The starting design is an 89-residue helical minibinder set against the large ribosomal subunit protein bL12 from Mycoplasmatota.

Starting design: SHYSAAEEREALILALGYGVALILADMRGDDRLADVIIRRAGERIPLELLRRFMRRVERRARRSGKRKIYKLALIVRYMYQEVVERANQ

Target: MAKLTKAEFVSALKEMNIKEVMELIDGLKEEFGIDPTAVVAAAAAPAAEAAEEKTTFNVTLKSDGGNKLAVIKAVKDLLGLGLMDAKKLVESAPVLLKENVKKEEAEELKAKLTEAKAEITLD

Every structure and binding effect here is computed, so each is a plausible estimate rather than a measurement.

The binder's first helix lies along a largely nonpolar surface that includes the target's Leu13, Ile25, Leu28, Ile34 and Val39. Its second helix meets the target around Pro46 and Glu49, its third reaches target Glu31 and Phe32, and its fourth covers target residues including Lys3, Phe9, Met16 and Leu24. Each mutant is made from the best design so far, the incumbent, and compared with it.

What does Y78R do in the fourth helix, where the binder's Tyr78 rests against target Lys6 and Phe9? The mutant is expected to be a weaker binder, and the starting design stays. No reliable pose emerges, but arginine is probably a poor substitute for a ring beside phenylalanine, and its charge may repel the lysine.

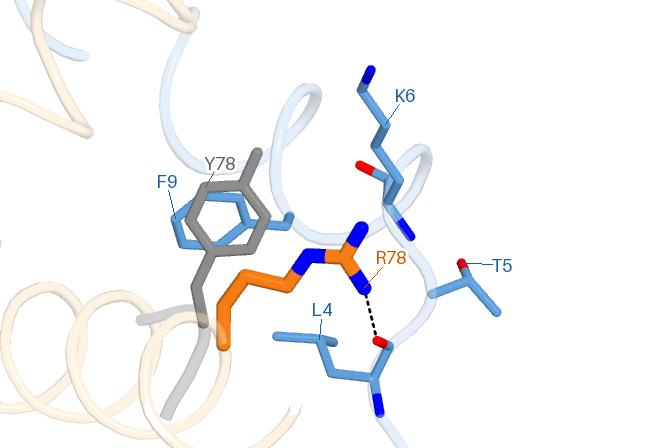
Y78R is shown near target Lys6 and Phe9, with the old side chain gray, the new one orange and target residues blue. Dashes in these pictures mark polar contacts in a single prediction; only those that persist from model to model count as bonds in the text.

The binder's Glu82 has no steady partner on the target, while its Glu85 packs against target Lys3 and forms a salt bridge with it. How do E82D and E85P fare together? A weaker binder is expected, so neither is kept. The mutant cannot be placed with confidence. Proline may disrupt the fourth helix, and aspartate suits helices less than glutamate does, but their effects cannot be separated.

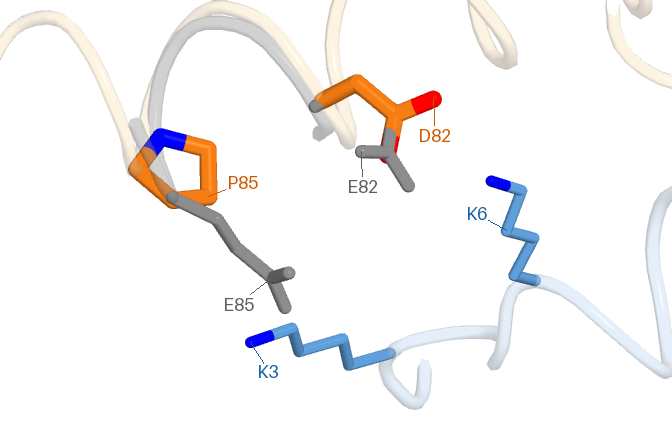
E82D and E85P are laid onto the incumbent's pose, with target Lys3 and Lys6.

What follows from K71I, given that the binder's Lys71 lies against target Leu13 and Met16? Predicted binding is about the same, and the incumbent stands. Isoleucine touches only the methionine, while the binder's Leu74 gains target Leu4 and its Arg77 loses Phe9. Lysine's long carbon chain may already supply the nonpolar surface useful here.

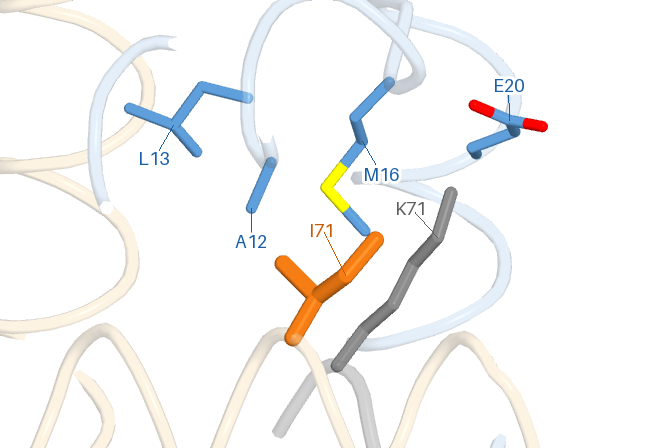
K71I appears beside target Leu13, Met16 and Glu20.

Further along that helix, Arg77 touches target Met1 and Phe9. What is the effect of R77S? The mutant is expected to bind about as well and is not adopted. Serine retains the phenylalanine contact, the binder's Glu58 picks up the methionine, and its Arg60 hydrogen bonds to the backbone of target Glu31. The long arginine seems dispensable.

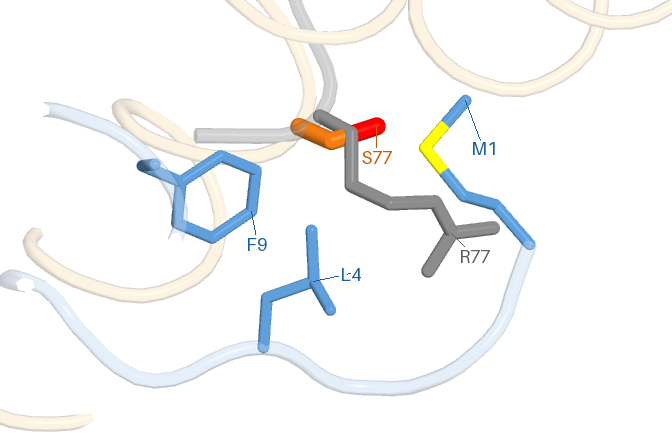
R77S is drawn with target Met1, Leu4 and Phe9.

In the binder's second helix, Arg40 leans on target Glu49 and pairs with its charge. What happens with R40P? This is expected to be a weaker binder and is set aside. Its pose is uncertain. Proline removes the positive charge and lacks the backbone hydrogen that a helix uses for bonding, and either could explain the loss.

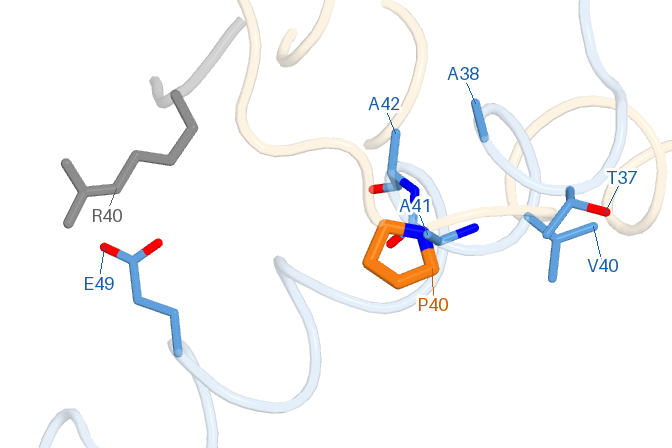
R40P is overlaid on the incumbent's pose, with target Ala38, Ala42 and Glu49.

How does L72I fare, where the binder's Leu72 nestles among target Leu24, Leu28 and Phe32? Expected binding hardly changes, so leucine stays. Isoleucine keeps the target leucines but misses the phenylalanine, and contacts with target Ile25, Ile34 and Glu15 lapse elsewhere. The patch appears to tolerate a differently branched hydrophobic residue.

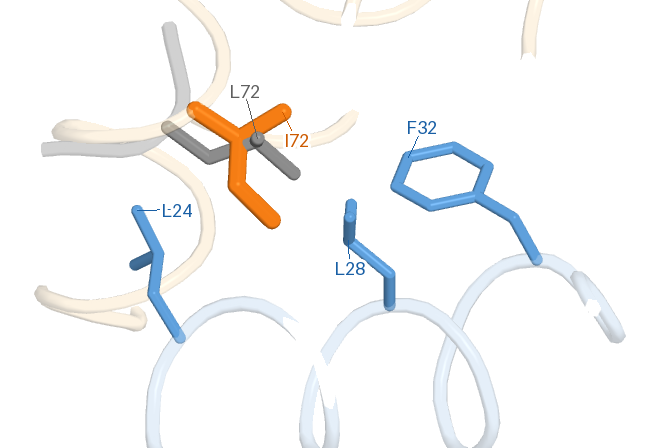
L72I is shown among target Leu24, Leu28 and Phe32.

Gly17, in the binder's first helix, only grazes target Val39, Ala42 and Ala43. What comes of G17Y? The mutant is expected to be a weaker binder, and glycine remains. There is no dependable pose to inspect, but the helices probably approach too closely here to admit an aromatic ring.

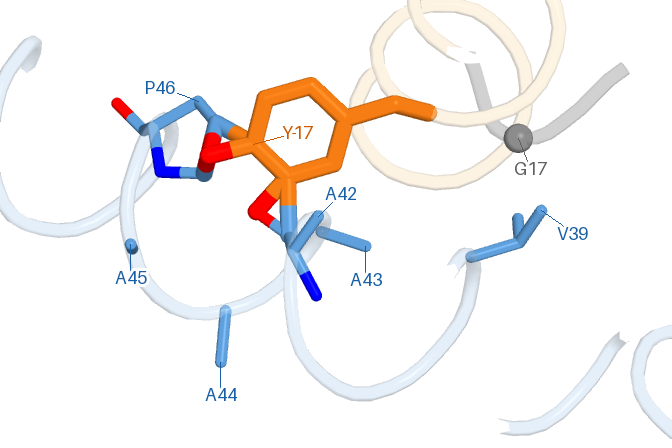
G17Y appears with target Val39, Ala42, Ala43 and Pro46.

What does D26E do in the same helix, where Asp26 forms a salt bridge with target Lys6? Binding is predicted to be similar, leaving the incumbent in place. Glutamate keeps the bridge and adds packing against target Lys6 and Phe9, and the binder's Asp31 also pairs with that lysine. These gains may be offset as the binder's Arg67 and Arg77 lose target Glu15 and Phe9, respectively.

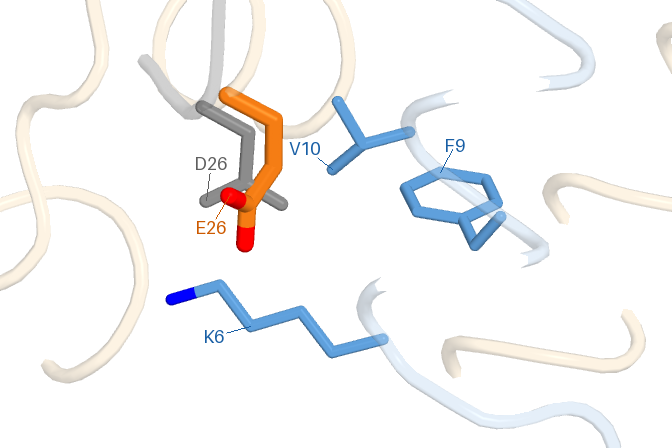
D26E is drawn beside target Lys6, Phe9 and Val10.

Early in the binder's fourth helix, Lys68 just brushes target Leu24. How does K68T compare? It is expected to be a stronger binder and becomes the incumbent. Threonine sits against target Glu20, while the binder's Ile23, Leu24 and Asp31 gain target Met16, Val21 and Lys6, respectively, and its Arg77 loses Phe9. The shorter side chain may let the first helix settle closer to the target.

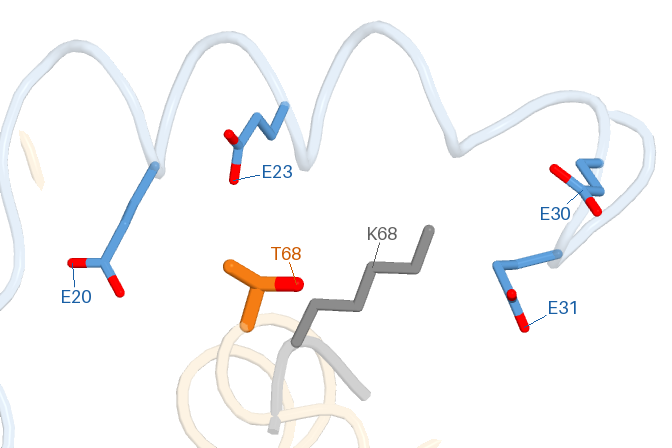
K68T is shown with target Glu20, Glu23, Glu30 and Glu31.

The binder's Asp26 now touches target Phe9, and its Ile37, in the second helix, rests on target Pro46. What results from D26M with I37K? A far weaker binder is expected, and both swaps are dropped. No trustworthy pose is found. Putting a charge against the nonpolar proline is a plausible cause, though neither swap is tested alone.

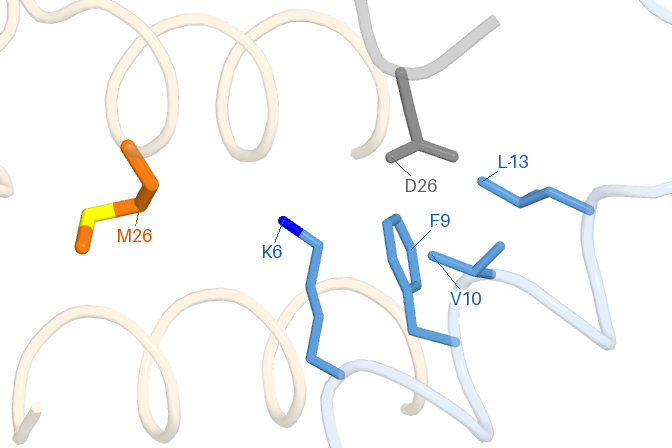
D26M is laid onto the incumbent's pose, near target Lys6, Phe9, Val10 and Leu13.

What about L12V, where the binder's Leu12 meets target Ile34 from the first helix? The mutant is expected to be a comparable binder, and the incumbent holds. Valine reaches the same loop residue, which suggests that a smaller hydrophobic side chain suffices.

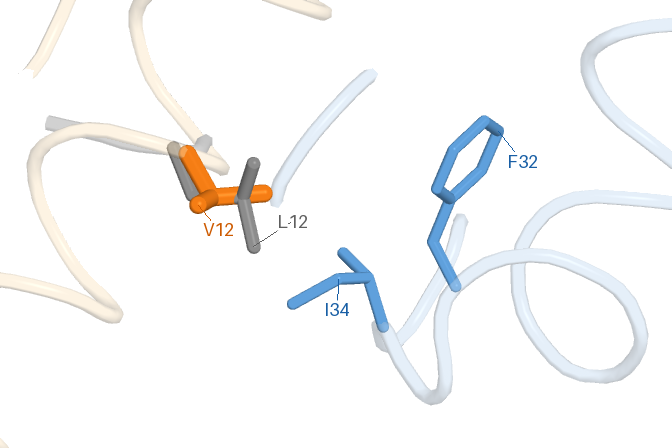
L12V appears next to target Phe32 and Ile34.

The binder's Ile23 contacts target Met16 from the first helix, and its Ile75 contacts target Phe9 and Leu13 from the fourth. What do I23M and I75A do together? The mutant is expected to be a far stronger binder and takes over as incumbent. Methionine spans target Leu13, Met16 and Leu24, while alanine keeps Phe9. The binder's Asp26, Met27 and Thr68 gain target Val10, Met16 and Leu24, respectively, although its Lys71 loses a salt bridge to Glu20. Flexible methionine may fit this nonpolar surface better while alanine makes room, but the credit belongs to the pair.

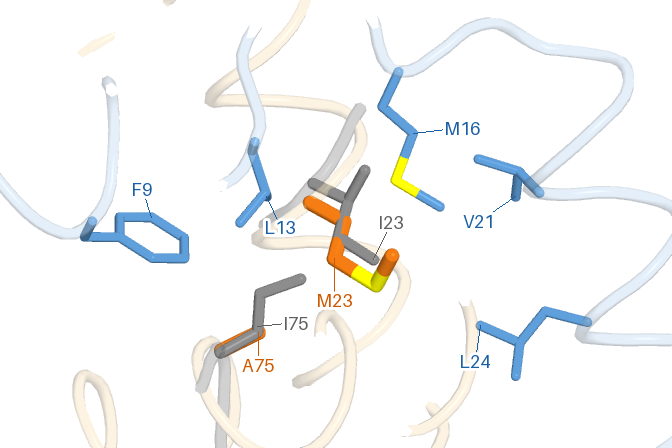
I23M and I75A are drawn with target Phe9, Leu13, Met16 and Leu24.

How does L33R with L74Y fare, when the binder's Leu33 covers target Pro46 and Ala47 and its Leu74 touches target Leu4? The expectation is a weaker binder, so both leucines stay. Arginine lies against target Ala47 and Ala50, leaving the proline, and tyrosine adds target Ala12. Elsewhere the fourth helix gains contacts while the binder's Val20 loses target Ala43. Poorer nonpolar packing around the proline may outweigh the gains, though either swap could be responsible.

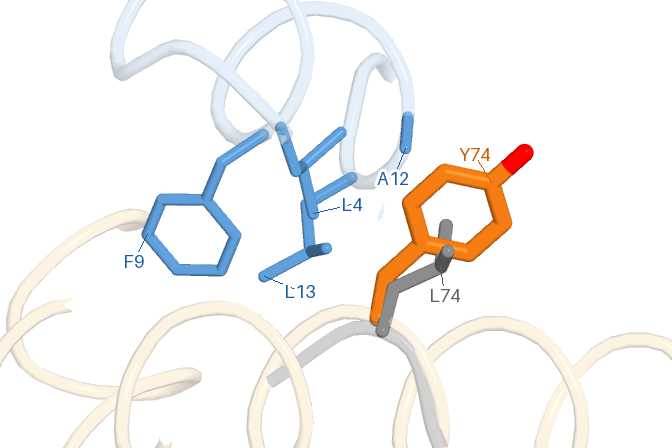
L74Y is shown near target Leu4, Phe9 and Ala12.

The binder's Ala75 and Tyr78 both adjoin target Phe9, and the tyrosine also meets target Lys6. What follows from A75L with Y78Q? This mutant is expected to be a far weaker binder and is discarded. Its placement is unresolved. Losing the ring may hurt, as Y78R suggests, and leucine may crowd the space that alanine leaves, but their shares are unknown.

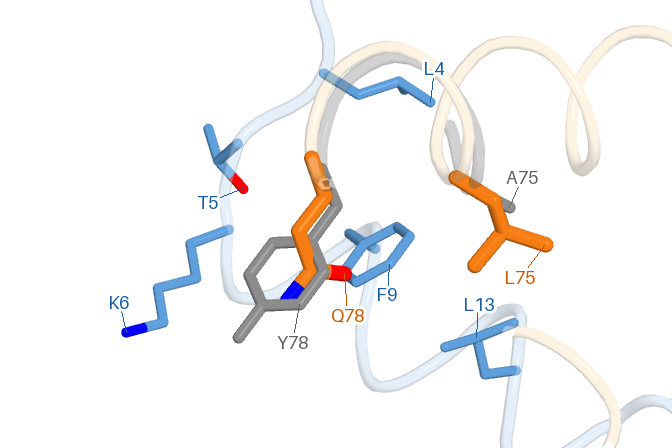
A75L and Y78Q appear with target Lys6, Phe9 and Leu13.

In the incumbent, Asp26 lies against target Phe9, Val10 and Leu13. What does D26Y bring? A stronger binder is expected, and the swap is carried forward. Tyrosine packs against target Lys6, Phe9 and Val10. The binder's Met27 trades target Ile18 for Leu13, its Leu74 gains Phe9, and its Lys71 hydrogen bonds to the backbone of target Ala12. A broad ring probably suits this mostly nonpolar patch better than an acid does. The earlier D26M is no clean comparison, because it comes with I37K.

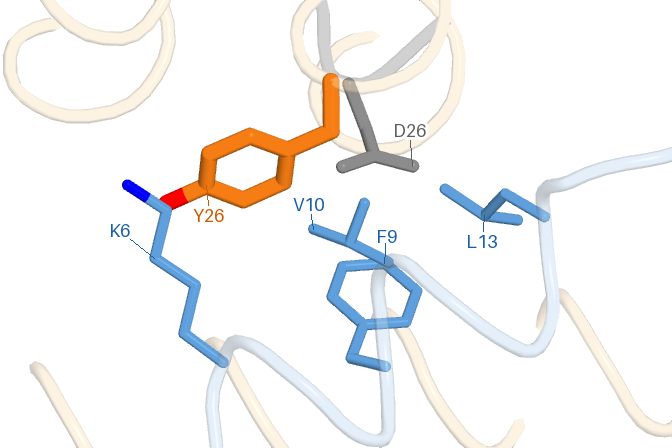
D26Y is drawn against target Lys6, Phe9, Val10 and Leu13.

The binder's Met27 reaches target Leu13, Met16, Asn17 and Val21, whereas its Val36, in the second helix, scarcely meets target Pro46. What happens with M27T and V36M? The mutant is expected to be a much weaker binder, and the incumbent stays. Threonine only skims target Leu13 and Met16, while the new methionine finds target Glu49 and Ala50. Other binder residues gain target Glu20 and Leu28, but contacts with Val21, Ile34 and Val39 are lost. Shortening the binder's well-embedded Met27 seems the likelier cause, although that swap is not isolated.

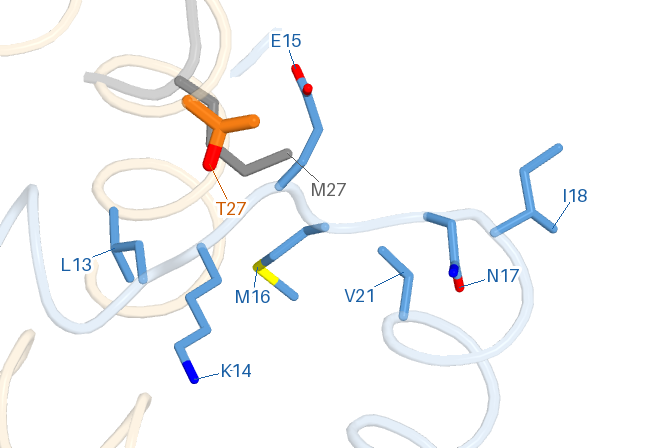
M27T is shown beside target Leu13, Met16, Asn17 and Val21.

What is the effect of L22I with E85M, where the binder's Leu22 touches target Phe9 and its Glu85 pairs with target Lys3? Predicted binding is essentially unchanged, and neither swap is retained. Isoleucine keeps the phenylalanine contact, while methionine hardly reaches the lysine. The salt bridge thus seems to matter little, hinting that the earlier E82D and E85P mutant suffers more from a disturbed helix than from lost charge.

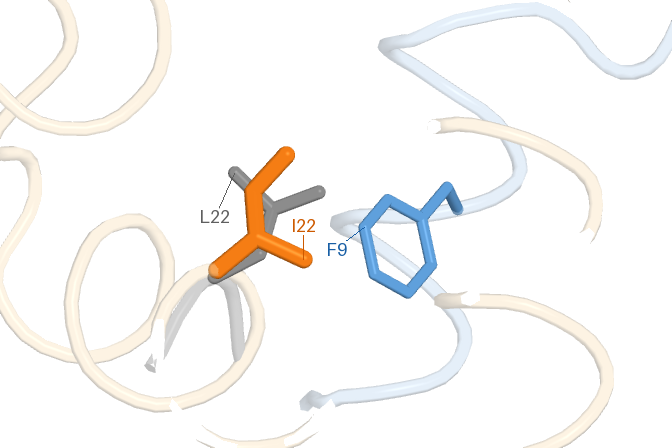
L22I appears alongside target Phe9.

The binder's Gly17 still makes only glancing contact with target Val39, Ala42 and Ala43. How does G17W fare? It is expected to be a far weaker binder, so glycine is kept. Tryptophan lies on target Val39 and Ala42, but the binder's Ile13, Leu16 and Val20 lose target Ala38, Val39 and Ala43, respectively. As with tyrosine here, the bulk probably pushes the first helix away from the target.

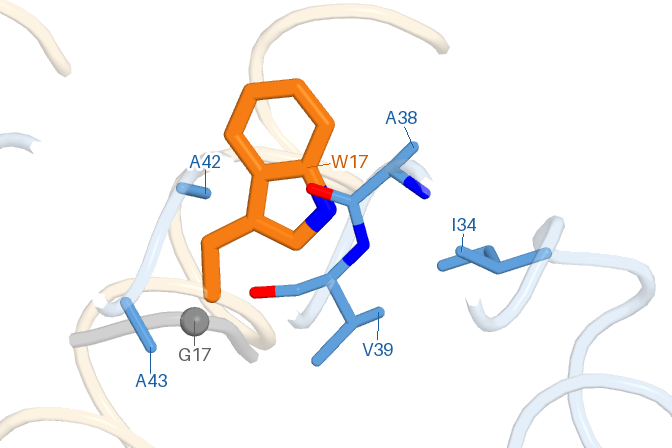
G17W is drawn with target Ala38, Val39, Ala42 and Ala43.

The best design of the series carries I23M, D26Y, K68T and I75A. It is expected to be a far stronger binder than the start, and its interface is predicted with confidence.

Its sequence: SHYSAAEEREALILALGYGVALMLAYMRGDDRLADVIIRRAGERIPLELLRRFMRRVERRARRSGKRTIYKLALAVRYMYQEVVERANQ

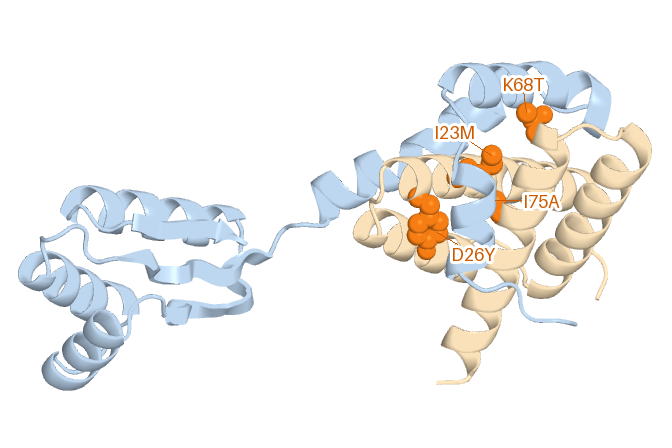
The whole final complex shows the target in pale blue and the binder in pale orange, with side chains that differ from the start as orange spheres.

For this target, the predictions favor well-fitted nonpolar cover over its Phe9, Val10, Leu13, Met16, Val21 and Leu24. On the binder, that means aromatic rings at positions 26 and 78, beside target Lys6 and Phe9, and long, flexible hydrophobic side chains at 23 and 27, though the evidence for these methionines comes from paired swaps. Smaller residues are favored at other binder positions: glycine at 17, threonine at 68 and, together with Met23, alanine at 75. The binder's Leu33 and Ile37 appear best left nonpolar against target Pro46.

Binder positions 12, 22, 71, 72 and 77 tolerate the swaps tried, and the salt bridge from 85 seems optional. The predictions argue against bulky rings at 17, proline within the helices and loss of the ring at 78. They also caution against buying a new contact at the cost of the packing around it.